Fitting a Nanobody to an Archaeal PEP-Utilising Enzyme Mobile Domain

How can one binder satisfy both greasy rings and polar groups that need partners once water is pushed aside? Our target, an archaeal PEP-utilising enzyme mobile domain-containing protein, presents two tryptophans and a proline on a loop, beside strands that mix leucine and valine with glutamine and charged side chains.

The target sequence is MSSWWPAELRRVGVGLITLRLSAEGELRVVKSIQDVIKLWKEGPDGKIVLVEDAGTTTLAPVLPKLAGVVCTSGALGSHLAIVTRELQIPALMGTKLETSESLDRKRVAIQPDEGAGGVLLLSE

The starting nanobody is EVQLVESGGGLVQPGRSLTLSCAASGFEFPDYSMGWYRQAPGKQRELVAAIIFERIVYADSVKGRFTISRDNAKNSIYLQMNSLRPEDTALYYCAAYYHASGKEYWGQGTQVTVSS

This is the structural model for those sequences.
């Protein structure tokens, strides 16, 4: 943890990134279609969505407006990885979360690491 | 090889302005957070201004007087310093940080001296 940088970004997850693109935004946890509807009403532009199901299609209405996706399952060949790649939106797949705190409505970033690796960063 | 090269420092009278520049090479510049830091003699190095993704942060002592900016096409950051005070006298460093890996790079610094 570097003491030189303000609003230090702490790594809170590691996974496989679909594109070598970084993204930053407010994270929204989506577990149901009702969460998608809520996100749509509140404004999905620039948000980063956290989901568990790599096969989900429920994000379709908001997906083109998102800055990124974090998924705690799946791999680079999963449905969500394919469609986000087609939309040029970075997705962090198979993400192992390294914190028990809620990330909902927190400011986060997705950033490529070496190879196909990527990280989820929490802005504090 | 990574290089951060600062320029634009000098001796100026209080109340005047200077623009510092930092030219970067050897890394994927748009993906790095960039900042200006300074160190006065006998004091600890301190943040002046930083661009962290899309956020800009300033030290309280420089808000309203200094402006950081970034030009990804030129791989450069700048610090516009207005209304300079003797307390701004320091060696000013350009710095780069990649959050995923923790890699950080520092320039050699450019001296700013504000004196009557």
């Amino acid at each position: 943890m570097s003491s030189w940088w303000p609003a230090e970004l702490r790594r809170v997850g590691v996974g496989l990134i679909t594109l070598r693109l970084s993204a930053e935004g407010e994270l929204r946890v989506v577990k149901s279609i009702q969460d998608v509807i809520k996100l749509w009403k509140e404004g999905p532009d620039g948000k980063i969505v956290l989901v568990e199901d790599a096969g989900t299609t429920t994000l379709a209405p908001v997906l083109p407006k998102l800055a990124g996706v974090v998924c705690t399952s799946g791999a680079l060949g999963s449905h969500l990885a394919i469609v986000t790649r087609e939309l040029q939106i970075p997705a962090l797949m198979g993400t192992k979360l390294e914190t028990s705190e809620s990330l909902d409505r927190k400011r986060v970033a997705i950033q490529p690491d070496e190879g196909a690796g990527g990280v989820l960063l929490l802005s504090e | 090889e990574v290089q951060l090269v600062e320029s634009g420092g000098g001796l100026v009278q209080p109340g005047r302005s200077l623009t510092l520049s930092c030219a970067a090479s050897g890394f994927e510049f748009p993906d790095y957070s960039m900042g200006w830091y300074r160190q006065a003699p006998g004091k600890q190095r301190e943040l002046v201004a930083a661009i962290i993704f899309e956020r800009i942060v300033y030290a309280d002592s420089v808000k309203g007087r200094f402006t950081i900016s970034r030009d990804n096409a030129k791989n450069s950051i700048y610090l516009q310093m207005n209304s300079l005070r003797p307390e701004d006298t320091a060696l000013y460093y350009c710095a780069a940080y990649y959050h995923a890996s923790g890699k950080e790079y520092w320039g050699q610094g450019t001296q700013v001296t504000v004196s009557s």

Numbering runs sequentially along each chain, not by an antibody scheme, and residues belong to the binder unless marked as the target's. All structures and binding outcomes here are computed predictions, not measurements.

True or false: would Arg55→Lys with Ala100→Asp boost affinity? False; predicted affinity falls sharply. In the starting design, CDR2's Arg55 forms a salt bridge with target Glu24, while CDR3's Ala100 nestles against target Gln111, Asp113 and Val119. The variant cannot be placed reliably. An aspartate beside target Asp113 may be repelled, though either substitution could be responsible.

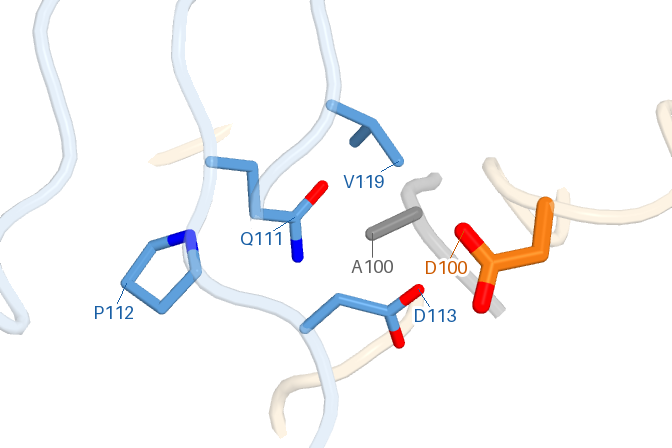
Ala100→Asp is shown with the old side chain gray, the new one orange, and target Gln111, Pro112, Asp113 and Val119 blue. These views use one predicted model apiece and draw its polar contacts as dashes; the text goes by what most predictions agree on, which may be fewer bonds.

Does Met34→Phe with Tyr98→Ile leave binding intact? No, it badly impairs predicted binding. Met34 in CDR1 only grazes target Trp5, whereas Tyr98 in CDR3 lies against target Gln111 and hydrogen-bonds to the backbone of target Pro112. Isoleucine cannot supply that bond, but no trustworthy complex emerges, and the two effects cannot be separated.

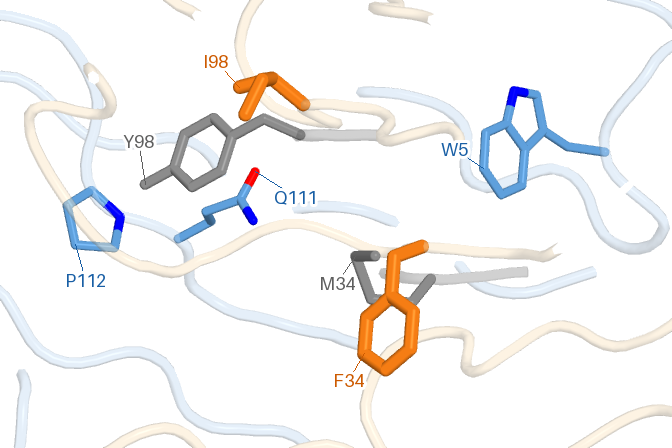
Tyr98→Ile and Met34→Phe appear with target Trp5, Gln111 and Pro112.

Would Tyr98→Phe alone make the binder better? Probably not; its predicted binding is worse. The ring still meets target Gln111, but the bond to target Pro112 disappears with the hydroxyl. New contacts elsewhere, including a salt bridge from Asp31 to target Arg20, do not compensate, suggesting that the hydroxyl matters.

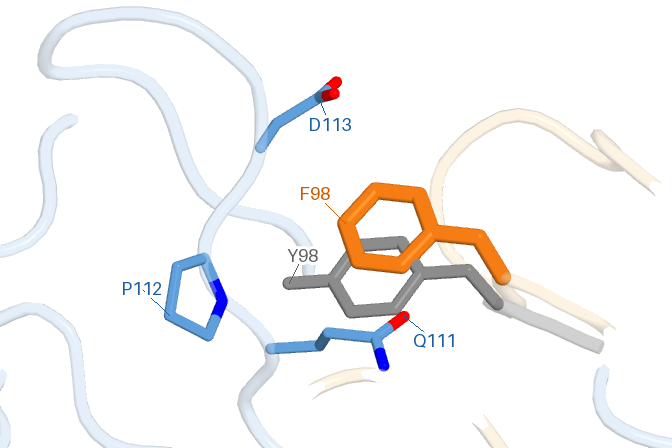
Tyr98→Phe appears with target Gln111, Pro112 and Asp113.

Does Ser33→Ala with Tyr98→Arg leave binding better or worse? Much worse, by prediction. Ser33 scarcely reaches target Trp5, so suspicion falls on trading the rigid tyrosine for a flexible, charged chain. That remains an inference, since both changed together and the modelled arrangement is uncertain.

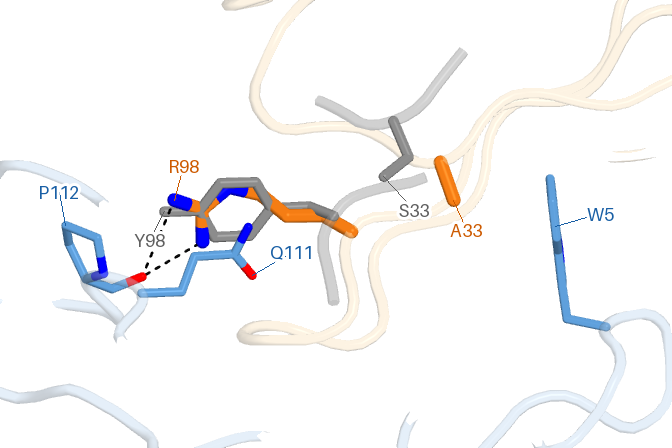
Tyr98→Arg and Ser33→Ala are shown with target Trp5, Gln111 and Pro112.

Does Tyr97→Phe with Tyr98→Phe raise, lower or preserve binding? It lowers predicted binding greatly. Tyr97 originally rests against target Ser2 and Trp5. Removing both hydroxyls costs more than removing that of Tyr98 alone, but there are no dependable new contacts to explain why.

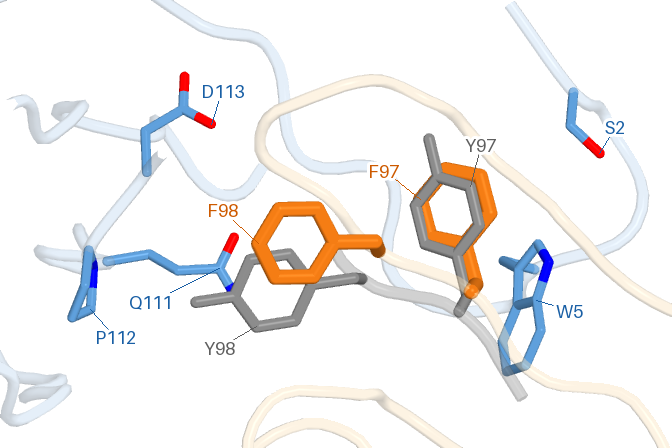
Tyr97→Phe and Tyr98→Phe appear with target Ser2, Trp5, Gln111 and Pro112.

True or false: with Ala95→Val, does the nanobody bind less well? False; it is predicted to bind about as well. This CDR3 position shifts its contact from target Trp5 to target Trp4, while Leu47 loses touch with target Pro6. The extra bulk seems only to rearrange the packing, and we keep alanine.

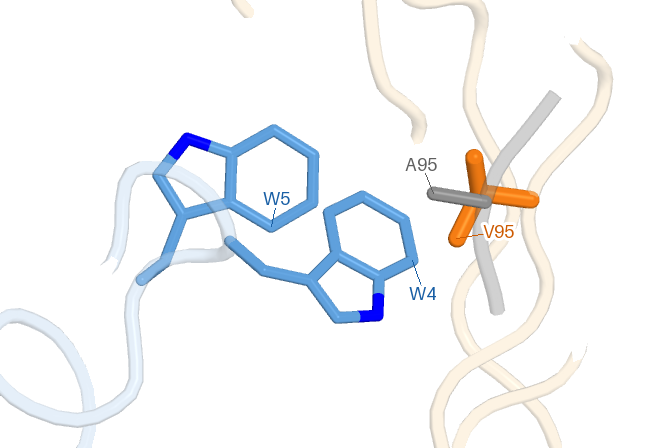
Ala95→Val is shown with target Trp4 and Trp5.

True or false: would Ala50→Ser with Ser101→Pro boost affinity? False; computed affinity drops steeply. Ala50 sits against target Pro6, and Ser101 just brushes target Asp113. No convincing complex is found for the variant. A hydroxyl may suit that nonpolar contact poorly, or proline may distort CDR3.

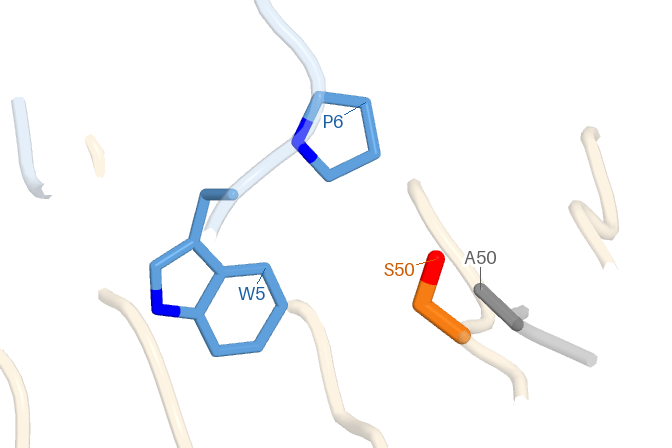
Ala50→Ser appears with target Trp5 and Pro6.

Does Phe53→Lys leave binding intact? No, it impairs modelled binding. The CDR2 phenylalanine covers target Leu9, Glu24 and Ala109. Lysine keeps the leucine contact and forms a salt bridge with the glutamate, but loses the alanine, and His99 loses its backbone hydrogen bond to target Gln111. Apparently a new charge pair cannot replace the ring's broad fit.

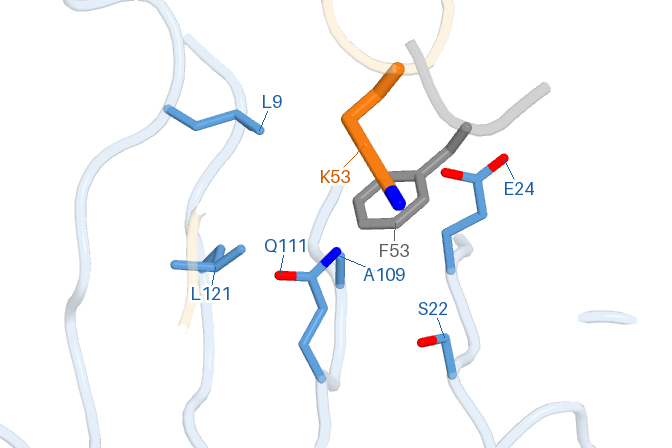
Phe53→Lys is shown among target residues including Leu9, Glu24 and Ala109.

Would Ile52→Pro make the binder better? Probably not; the prediction looks worse. Isoleucine leans on target Pro6, whereas the new proline meets target Glu8. Arg45 also leaves target Trp4, and the His99 bond to target Gln111 is again lost. Proline's constrained backbone may disturb how the whole nanobody sits.

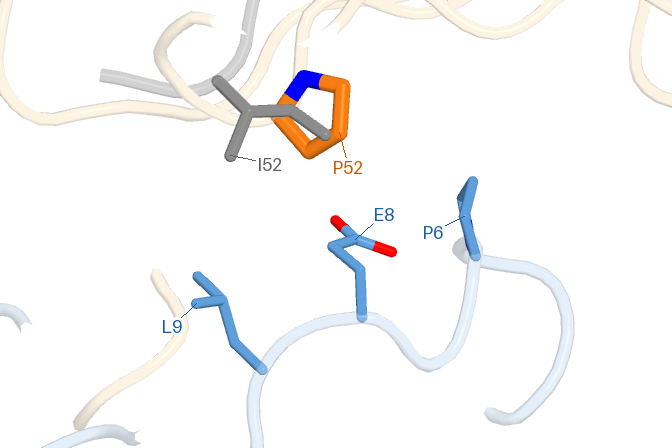
Ile52→Pro appears with target Pro6, Glu8 and Leu9.

Does Ala100→Val leave binding better or worse? Far worse, as computed. Alanine fits against target Gln111, Asp113 and Val119 while its backbone hydrogen-bonds to that glutamine. With valine, no reliable fit is found. Limited room would explain both this result and the earlier variant carrying aspartate here.

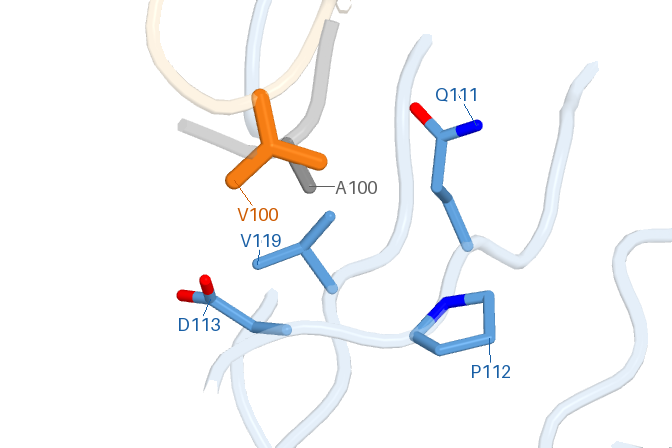
Ala100→Val is shown with target Gln111, Pro112, Asp113 and Val119.

Does Tyr98→Thr with Glu104→Leu raise, lower or preserve binding? It lowers expected binding severely. The pair removes the side chains that hydrogen-bond to target Pro112 and Ser2, respectively, and leaves the nanobody's placement uncertain. Threonine is probably too short to stand in for tyrosine, although this variant does not isolate it.

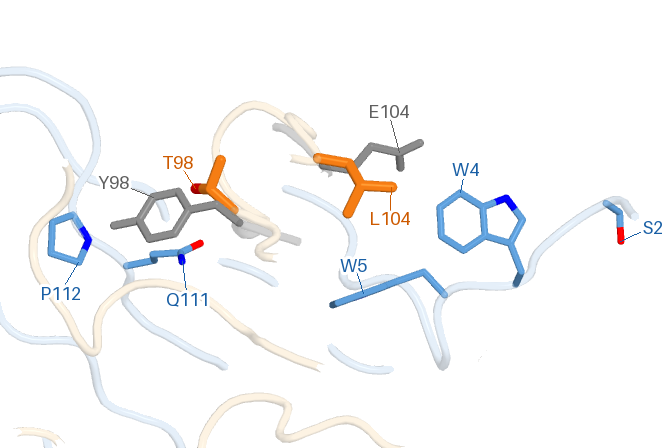
Glu104→Leu and Tyr98→Thr appear with target Ser2, Trp4, Trp5, Gln111 and Pro112.

True or false: with Glu104→Met, does the nanobody bind less well? False; modelled binding is about equal. Methionine gives up the hydrogen bond to target Ser2 and lies against target Trp4 and Trp5. The exchange seems even, suggesting that this bond is replaceable. We keep glutamate.

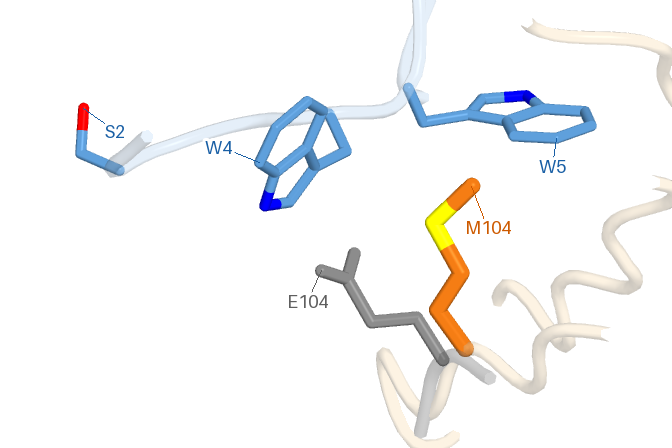
Glu104→Met is shown with target Ser2, Trp4 and Trp5.

True or false: would Ile52→Val with Tyr97→Arg boost affinity? False; predicted affinity stays roughly level. Valine still touches target Pro6, and arginine retains target Trp5 while losing target Ser2. Keeping contact with those rings may be enough. The working design is still the starting sequence.

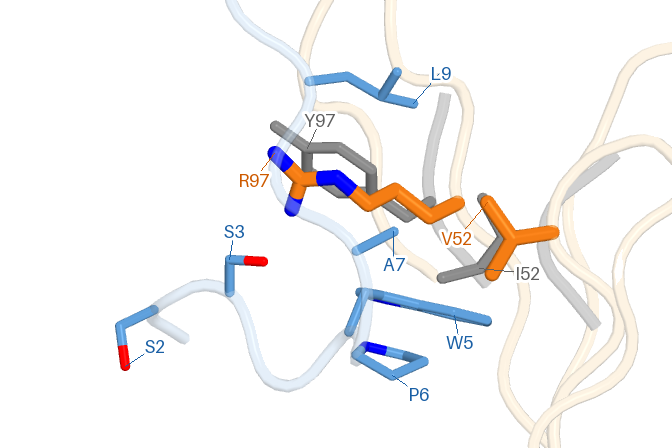
Ile52→Val and Tyr97→Arg appear among target residues including Ser2, Trp5 and Pro6.

Does Glu54→Thr with Val57→Phe leave binding intact? Yes, and it improves predicted binding. Glu54 holds a negative charge close to target Glu24; threonine removes it, keeps the backbone hydrogen bond and adds another bond to that glutamate. Phe57 extends valine's contact with target Pro6 to target Ala7. Either CDR2 substitution could supply the gain, and both enter the working design.

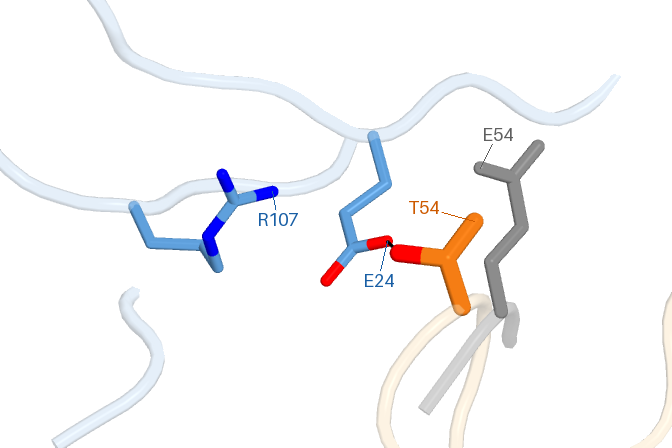
Glu54→Thr is shown with target Glu24 and Arg107.

Would Tyr97→Leu make this working design better? Probably, yes; computed binding improves. Leucine keeps the contact with target Trp5 and drops that with target Ser2. Arginine did likewise in a variant that gained nothing, so contacts alone do not explain this. Perhaps a compact, nonpolar chain suits the tryptophan better. We carry Leu97 forward.

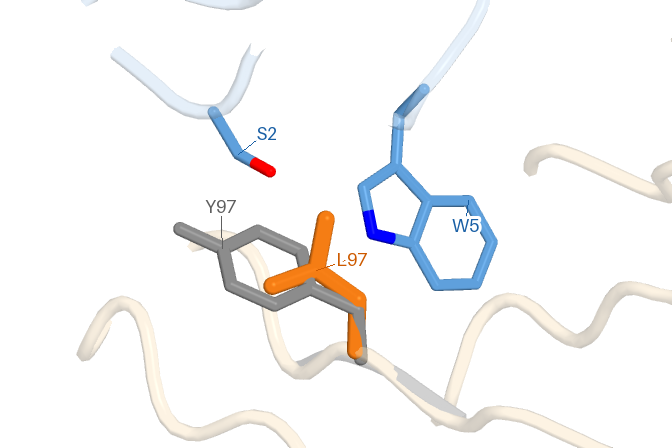
Tyr97→Leu appears with target Ser2 and Trp5.

Does Asp31→Leu leave binding better or worse? Better, by prediction. In the working design, this CDR1 aspartate hydrogen-bonds to target Ser22. Leucine instead settles against target Leu21 and Pro112, preserving the backbone bond to target Gln111. Meanwhile Glu28 gains a salt bridge with target Arg20, and Phe53 reaches target Ser22. Covering the nonpolar patch plausibly helps, and we keep Leu31.

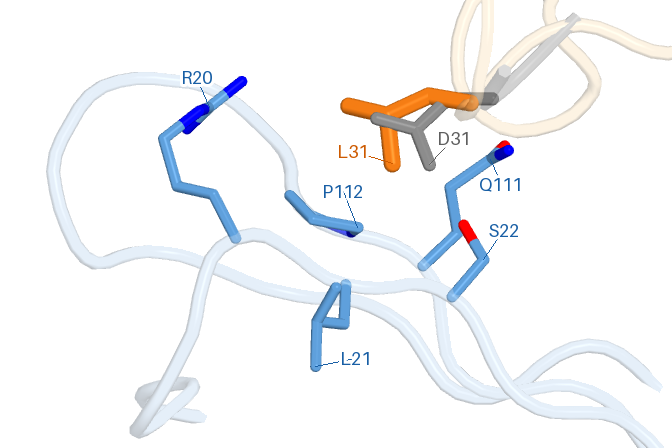
Asp31→Leu is shown with target Arg20, Leu21, Ser22, Gln111 and Pro112.

The best design overall combines Asp31→Leu, Glu54→Thr, Val57→Phe and Tyr97→Leu. It has a confidently modelled interface and is predicted to bind far better than the start.

Its sequence is EVQLVESGGGLVQPGRSLTLSCAASGFEFPLYSMGWYRQAPGKQRELVAAIIFTRIFYADSVKGRFTISRDNAKNSIYLQMNSLRPEDTALYYCAALYHASGKEYWGQGTQVTVSS

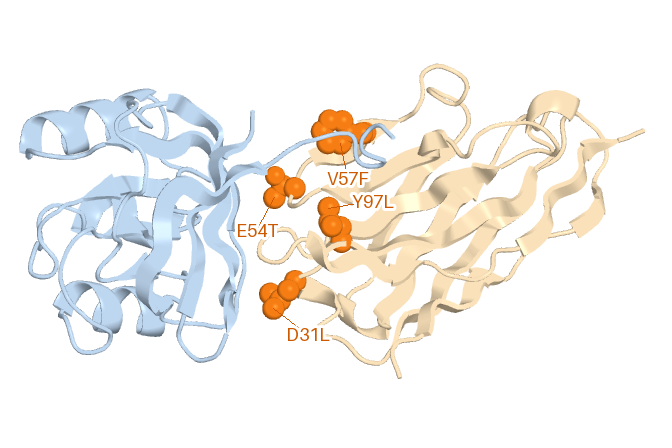
The final complex shows the target in pale blue and the binder in pale orange, with the substituted side chains as orange spheres.

So what does this target want? Around target Trp4, Trp5 and Pro6, the predictions favor a largely nonpolar cradle, built from framework Tyr37, Arg45, Leu47 and Trp106 together with Ala50, Ile52, Phe57, Ala95 and Leu97. At target Gln111 and Pro112, they favor backbone hydrogen bonds from binder positions 31, 99 and 100, a tyrosine with its hydroxyl at 98, and a small alanine at 100. They also favor leucine at 31 against target Leu21, an aromatic ring at 53 over target Leu9 and Ala109, and possibly a neutral hydrogen-bonding residue at 54 beside target Glu24, though that was tried only alongside Phe57.

They disfavor replacing Tyr98, enlarging Ala100, putting proline at 52, or trading the ring at 53 for lysine, even when that trade brings a salt bridge.